The target was an ABC transporter from the Terrabacteria group.

Target sequence: MLHVIGAMDTPDAGSVIVGGSEVTALSRGQQAAYRRTIGFVFQRFHLLPALSVRDNVAAPVLPYRTPYDKFARADELLNAVGLGDRGNSLPSRLSGGEQQRVAIARALINAPGLLLADEPTGNLDSVTGAGIVGLILDLRRDREMTVLVATHDPLVAGRCDRVIRLRDGRVVERVQS

Starting binder sequence: DENITVEIIIYRRRGRARADLYFYDENGEFLYRVPLTAPTREEVKEQIRILAWLIFGIHIELN

Co-folded model of the target and the binder:
Amino acid sequence: MLHVIGAMDTPDAGSVIVGGSEVTALSRGQQAAYRRTIGFVFQRFHLLPALSVRDNVAAPVLPYRTPYDKFARADELLNAVGLGDRGNSLPSRLSGGEQQRVAIARALINAPGLLLADEPTGNLDSVTGAGIVGLILDLRRDREMTVLVATHDPLVAGRCDRVIRLRDGRVVERVQS
Amino acid sequence: DENITVEIIIYRRRGRARADLYFYDENGEFLYRVPLTAPTREEVKEQIRILAWLIFGIHIELN
């Protein structure tokens, strides 16, 4: 399900509309360009251990010529997630919660209108996980973006505006508004 | 968007799997190098898949 919204996989049936675009009707080139407008947060962080924290945040844009200073933007985003002054550290120096904050900052480097989080607290204790959910909600508000969370944690789901329940990749129930 | 070419070199050194990803523009001019390291080749390949997704929005298959 999360991959369909990101235009990673073509669905077997139906259409998906995000931000006024019908994702399933896009060509492969249009799908790739569309996916670069979406921020992704993964359960396993997927930070690159050979890269500094700053370079990890900038990873999505490293090979592109950007109209902004990509490393200054990476530092701004690190400040926004509470990790100012950690840019020169390696991921191995960070706790799981700190690594997830770096991954969130990385997801924002392209200033996305949509943030997709796949089990964002799945590797975290409940207190640290609550902090991550709080950060995501604060960033949603401050940056005028839509956040979609895939989770099995009912406490995380309870903090969302809407809950869509899935079974075997199919919508079974919509709960809460 | 841009026609970026990626050259991927996967190797082992000092007991670890490593990769270097070299990025070039459409004229063949060097843009950037991303180094990767992991205990195993399969883990390096996973890092490469993640990076391709982050940079290009695509899923790639590696041998």
């Amino acid at each position: 399900m999360l991959h369909v919204i990101g235009a990673m996989d073509t669905p077997d049936a139906g259409s998906v509309i995000v931000g006024g675009s019908e994702v399933t009707a896009l060509s492969r080139g249009q799908q790739a360009a569309y996916r670069r407008t979406i921020g992704f947060v993964f359960q396993r962080f997927h930070l690159l251990p050979a890269l500094s924290v700053r370079d990890n945040v900038a990873a999505p844009v490293l090979p592109y010529r950007t109209p902004y200073d990509k490393f200054a933007r990476a530092d701004e985003l690190l400040n926004a997630v509470g990790l100012g002054d950690r840019g020169n550290s390696l991921p191995s120096r960070l706790s799981g919660g700190e690594q997830q904050r770096v991954a969130i900052a990385r997801a924002l480097i392209n200033a996305p209108g949509l943030l997709l989080a796949d089990e964002p607290t799945g590797n975290l204790d409940s207190v640290t996980g609550a902090g991550i959910v709080g950060l995501i909600l604060d960033l949603r508000r401050d940056r005028e973006m839509t956040v979609l969370v895939a989770t099995h944690d009912p406490l995380v789901a309870g903090r969302c505006d809407r809950v869509i329940r899935l079974r075997d990749g199919r919508v079974v129930e919509r709960v809460q508004s | 968007d841009e026609n970026i070419t990626v050259e991927i070199i996967i190797y082992r050194r000092r007991g670890r799997a490593r990769a270097d990803l070299y990025f070039y523009d459409e004229n063949g001019e060097f843009l950037y190098r991303v180094p990767l390291t992991a205990p195993t080749r399969e883990e390096v390949k996973e890092q490469i898949r993640i990076l391709a997704w982050l940079i290009f929005g695509i899923h790639i298959e590696l041998n």

Structures and binding effects alike were computed from models of the complex, not measured.

The first variant changed Leu54→Glu in the binder's helix, where the leucine had packed against target Pro60 and Arg106. Modeling suggested that the binder lost much of its affinity, and the starting design remained the current lead. No reliable pose emerged. Although glutamate might pair with an arginine, the likely cost was replacing a nonpolar contact with a charge that is expensive to bury.

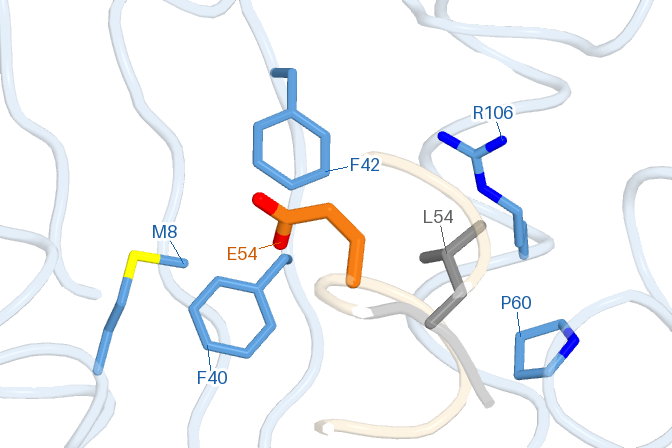
Leu54→Glu laid onto the earlier pose near target Pro60 and Arg106, with the old side chain gray, the new one orange and target residues blue. Each close-up shows one of several predicted models, with close polar atoms joined by dashes; some don't hold up in repeat predictions, and the text doesn't count them.

The next variant combined Glu2→Asn, Leu31→Ala, Glu46→Phe and Ile50→Gln. Binder Ile50 had rested on target His46, which Glu46 only grazed, while Glu2 and Leu31 had lightly touched the target's Pro63–Arg65 stretch. It was predicted to be a far weaker hit than the current lead and was discarded. Without a dependable pose, the loss could not be traced to any one change.

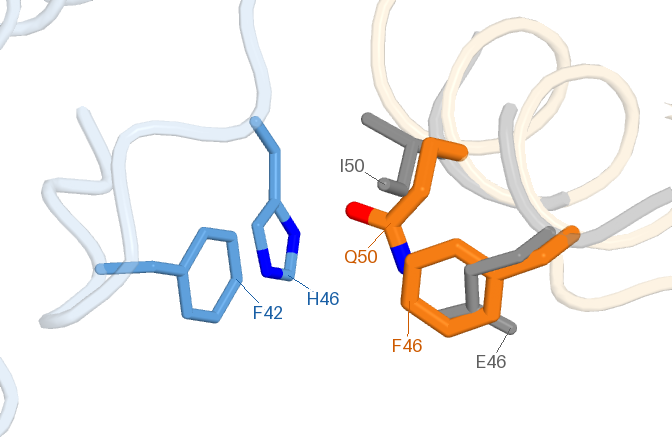
Ile50→Gln and Glu46→Phe beside target Phe42 and His46.

Thr37→Val, in the binder's third strand, was paired with Ile58→Val in a loop. The threonine had brushed target Pro49 and Ala50, and the isoleucine target Ala32. The pair was predicted to enhance affinity and became the current lead. Val37 packed on Ala50, while Val58 lay lightly against Ala32 and Arg35. Exchanging a hydroxyl for a methyl plausibly suited the nonpolar alanine, although neither change was tested alone.

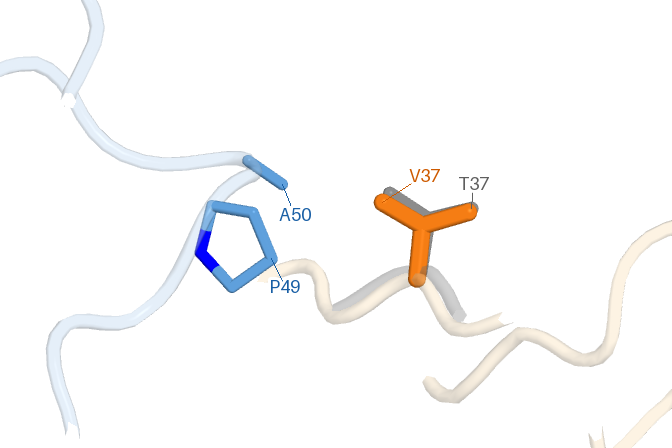
Thr37→Val beside target Pro49 and Ala50.

Glu2→Val, Ile4→Ala, Leu51→Val and Ile55→Trp were then evaluated together. Binder Glu2 had no stable contact, but Ile4 had packed on target Pro63 and Tyr64, and binder Leu51 on target Leu48. Ile55 had met target Pro60, Pro63 and Tyr64, with a backbone hydrogen bond to the tyrosine. The result was predicted to bind far more loosely and was rejected. It could not be placed with confidence. Lost packing at position 4 and crowding by tryptophan were both possible causes.

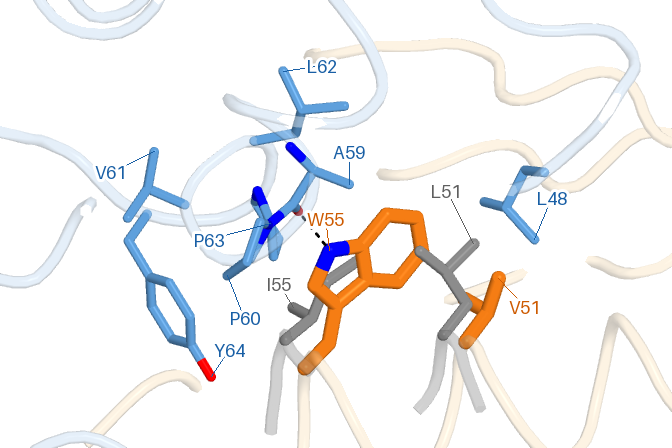
Ile55→Trp and Leu51→Val near target Leu48 and the stretch from Ala59 to Tyr64.

Glu2→Gln altered only that binder loop residue, which still had no steady partner. In the models the binder gained affinity, and this variant became the current lead. Gln2 packed on target Tyr64 and Arg65 and hydrogen bonded to the Arg65 backbone. Unlike a carboxylate, an amide can donate a hydrogen bond and carries no charge, which probably let it settle against this loop.

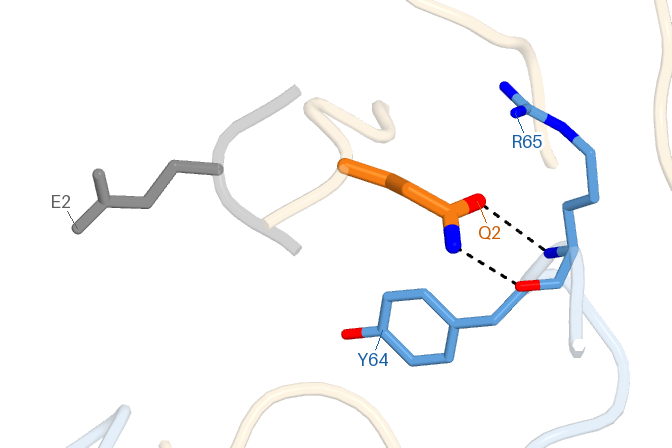
Glu2→Gln beside target Tyr64 and Arg65, with the old binder laid onto the new pose.

The following variant carried Phe23→Tyr in the second strand, with Ala52→Met and Ile55→Ala in the helix. Binder Phe23 had lain on target Pro63, Ala52 had no lasting contact, and Ile55 had sat against target Pro60, Pro63 and Tyr64. It was a stronger predicted hit, and all three changes were carried forward. Tyr23 reached target Leu62 as well as Pro63, while Met52 found no partner. Ala55 kept both prolines and the backbone bond. Binder Phe56 now packed on Pro63 and Tyr64, although Leu54 lost Pro60. The smaller alanine may have let the helix reseat, but the credit belonged to the set.

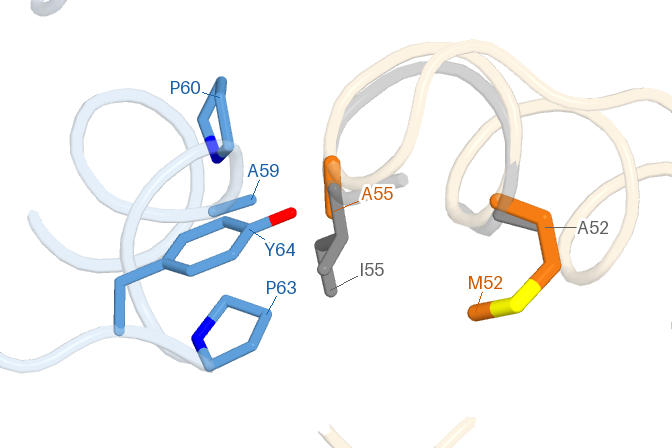
Ile55→Ala and Ala52→Met near target Ala59, Pro60, Pro63 and Tyr64.

Leu21→Val shortened a residue in the binder's second strand that had no consistent target contact. The change was predicted to be neutral for affinity and was not kept. Valine made no contact either, as suited a position away from the interface.

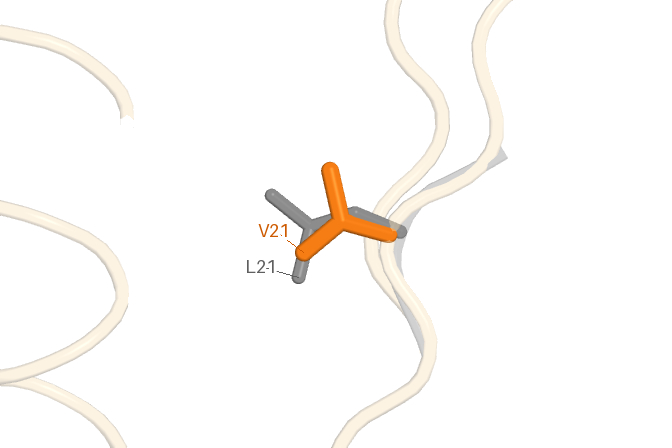
Leu21→Val, with the old binder laid onto the new pose and no target residue close enough to draw.

Gln47→Lys and Ala55→Val were evaluated next. Binder Gln47 had packed on target Leu48 and Pro49, and Ala55 on Pro60 and Pro63, with its backbone bonded to Tyr64. The variant was modeled as a much looser binder and was dropped. No credible pose was obtained. A charge beside Leu48 and Pro49 may have been unfavorable. Valine might have crowded the reseated helix, although the larger isoleucine had been accommodated earlier.

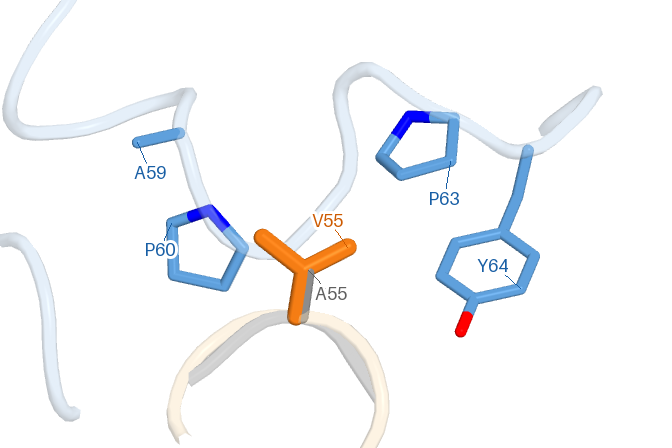
Ala55→Val laid onto the earlier pose near target Ala59, Pro60, Pro63 and Tyr64.

Leu21→Val was then joined to Ile50→Thr and Trp53→Met. Binder Leu21 lay clear of the target, Ile50 had packed on target His46, and Trp53 on target Arg35 and Phe40. Modeling indicated that the binder retained its affinity, so the current lead stood. The pose shifted, Thr50 only skimmed His46, Met53 packed on target Met8 and Arg35, and binder Leu54 regained Pro60. Gains and losses in packing may have canceled out.

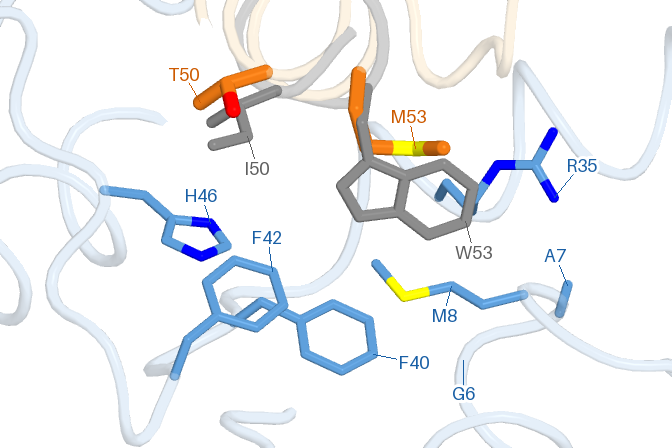
Trp53→Met and Ile50→Thr near target Met8, Arg35, Phe40, Phe42 and His46.

Another variant combined Leu21→Val and Ile50→Thr with Thr5→Ile and Val6→Thr in the first strand. Of the four old residues, only Ile50 had a steady contact, with target His46. This was predicted to be a stronger hit and became the current lead. The three strand positions stayed off the interface, and Thr50 lightly touched target His46 and Leu48. The pose shifted, with binder Leu54 recovering Pro60 as Ala55 lost it. These contacts did not clearly explain the gain.

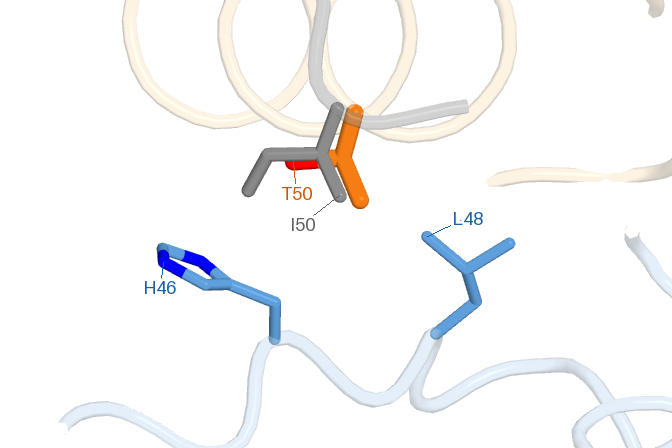
Ile50→Thr beside target His46 and Leu48.

Leu51→Val and Phe56→Met altered two binder helix residues that had packed, respectively, on target Leu48 and on target Pro63 and Tyr64. Their joint effect on predicted affinity was neutral, and neither was adopted. Val51 still met Leu48, whereas Met56 only brushed target Ala32, Arg36 and Tyr64. Binder Ala55 regained Pro60, but Tyr23 lost Leu62 and Tyr32 lost target Phe71. The interface apparently tolerated some redistribution of nonpolar contact.

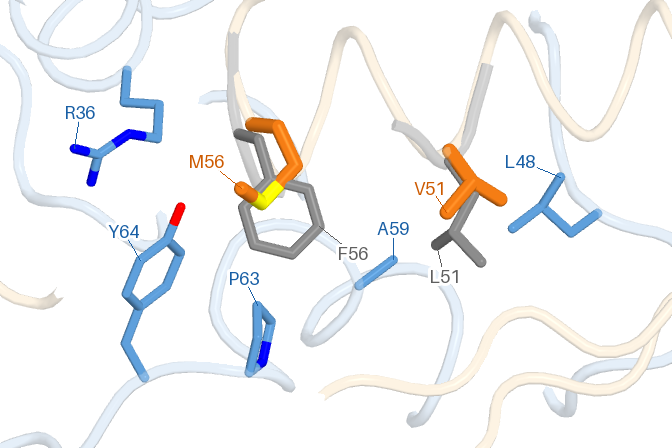
Phe56→Met and Leu51→Val near target Arg36, Leu48, Pro63 and Tyr64.

Trp53→Met was next evaluated with Ala55→Phe. Binder Trp53 had packed on target Met8 and Arg35, while Ala55 had touched Pro63 and made backbone hydrogen bonds to target Arg36 and Tyr64. The variant was expected to bind far less tightly and was set aside. It yielded no trustworthy pose. A phenyl ring may have been too large for a site where the binder's backbone approached the target so closely.

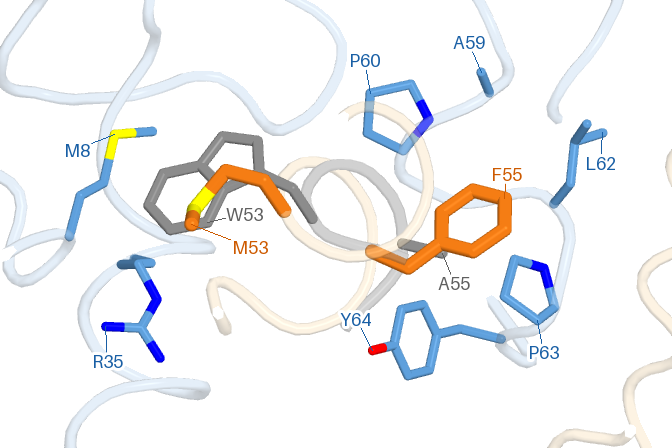
Ala55→Phe and Trp53→Met near target Met8, Arg35, Pro60, Pro63 and Tyr64.

Trp53→Met was also made alone, replacing the ring that lay on target Met8 and Arg35. The models suggested that affinity was retained, and the current lead kept its tryptophan. Methionine reached the same two residues, so a long, flexible nonpolar chain apparently sufficed. This pointed to Phe55 as the main cause of the preceding loss.

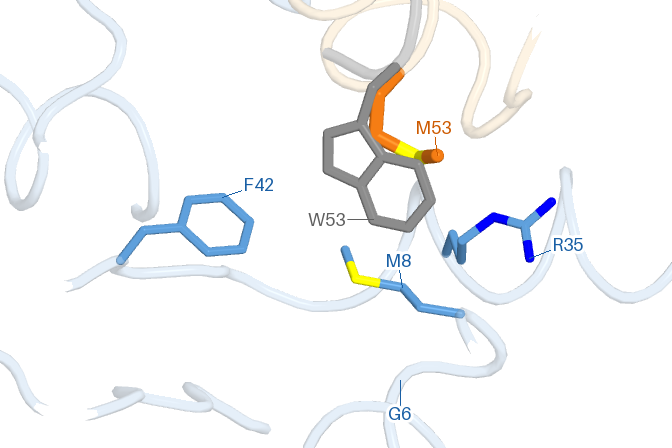
Trp53→Met near target Gly6, Met8, Arg35 and Phe42.

Tyr23→Leu was combined with Ala55→Leu. Binder Tyr23 had spanned target Leu62 and Pro63, and Ala55 had adjoined Pro63 while bonding to Arg36 and Tyr64. The variant was a weaker predicted hit and was not retained. Leu23 reached only Pro63, while Leu55 kept the backbone bonds and added Pro60. Binder Leu31 gained Pro63, and Thr50 and Trp53 gained target Phe45, but Tyr32 lost Phe71 and Phe56 lost Pro63. The new contacts seemingly did not make up for the lost aromatic packing.

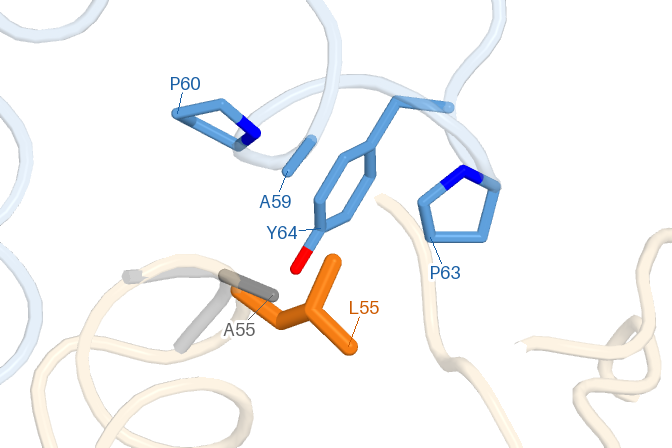
Ala55→Leu near target Ala59, Pro60, Pro63 and Tyr64.

Gln2→Leu, Tyr23→Met and Leu51→Met came together. Binder Gln2 had engaged target Tyr64 and Arg65, Tyr23 target Leu62 and Pro63, and binder Leu51 target Leu48. The set was predicted to reduce affinity sharply and was rejected. Leu2 kept only Tyr64 and Met23 only Pro63, although Met51 added target Ala59. Binder Ile4 lost Pro63 and Tyr64, and Tyr32 lost Phe71. Removing the glutamine's hydrogen bond and the tyrosine ring together probably loosened the hold on this target loop.

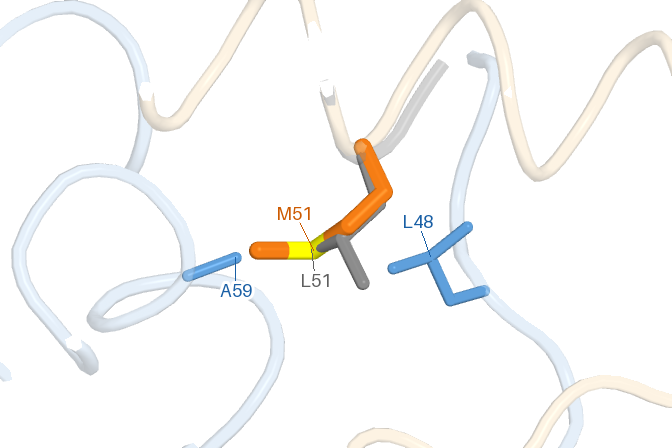
Leu51→Met beside target Leu48 and Ala59.

Leu31→Phe, Leu54→His and Ala55→Glu were evaluated as a group. Binder Leu31 had grazed target Pro63, Leu54 had packed on Pro60 and Arg106, and Ala55 had touched Pro63 and bonded to Arg36 and Tyr64. The outcome was a far looser predicted binder, and the current lead stood. Phe31 spread over target Pro63, Tyr64 and Arg65, and His54 kept the leucine's partners. Glu55 packed on both prolines but lost the Arg36 bond, and binder Val37 lost Ala50. Burying polar groups against the prolines probably outweighed the added contact, echoing Leu54→Glu.

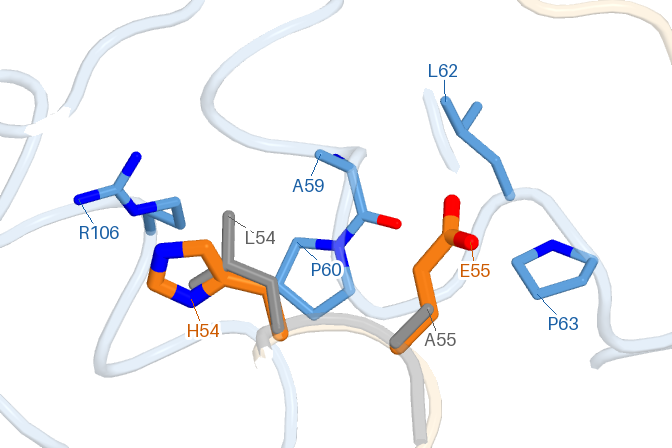
Ala55→Glu and Leu54→His near target Pro60, Leu62, Pro63 and Arg106.

The best design overall was therefore the variant that introduced Thr5→Ile, Val6→Thr, Leu21→Val and Ile50→Thr, having inherited Glu2→Gln, Phe23→Tyr, Thr37→Val, Ala52→Met, Ile55→Ala and Ile58→Val. Its interface was modeled with confidence, and it was predicted to bind far better than the starting design.

Final binder sequence: DQNIITEIIIYRRRGRARADVYYYDENGEFLYRVPLVAPTREEVKEQIRTLMWLAFGVHIELN

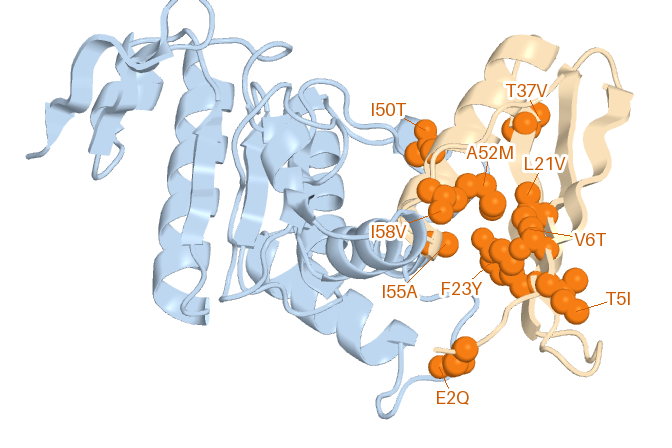
The final complex, with the target pale blue, the binder pale orange and side chains that differ from the start as orange spheres.

Overall, the predictions favored a largely nonpolar interface around the target's Pro60–Arg65 loop. Binder Ile4, Tyr23, Tyr32 and Phe56 covered target Leu62, Pro63 and Tyr64, and a neutral amide at position 2 bonded to the Arg65 backbone. In the helix, the models favored leucine at 54 against Pro60 and Arg106, and a small alanine at 55, whose backbone bonded to Arg36 and Tyr64 while that of Gly57 bonded to Arg35. A second patch, from target Leu48 to Leu51, was met by uncharged binder residues 34 to 37, Gln47 and Leu51. Methionine was tolerated at 53, as were valine at 51 and methionine at 56 together. The predictions argued against charge at 54 and a large ring at 55. Less certainly, since these changes came in groups, they also disfavored histidine at 54, charge at 47 or 55, and loss of the aromatic ring at 23.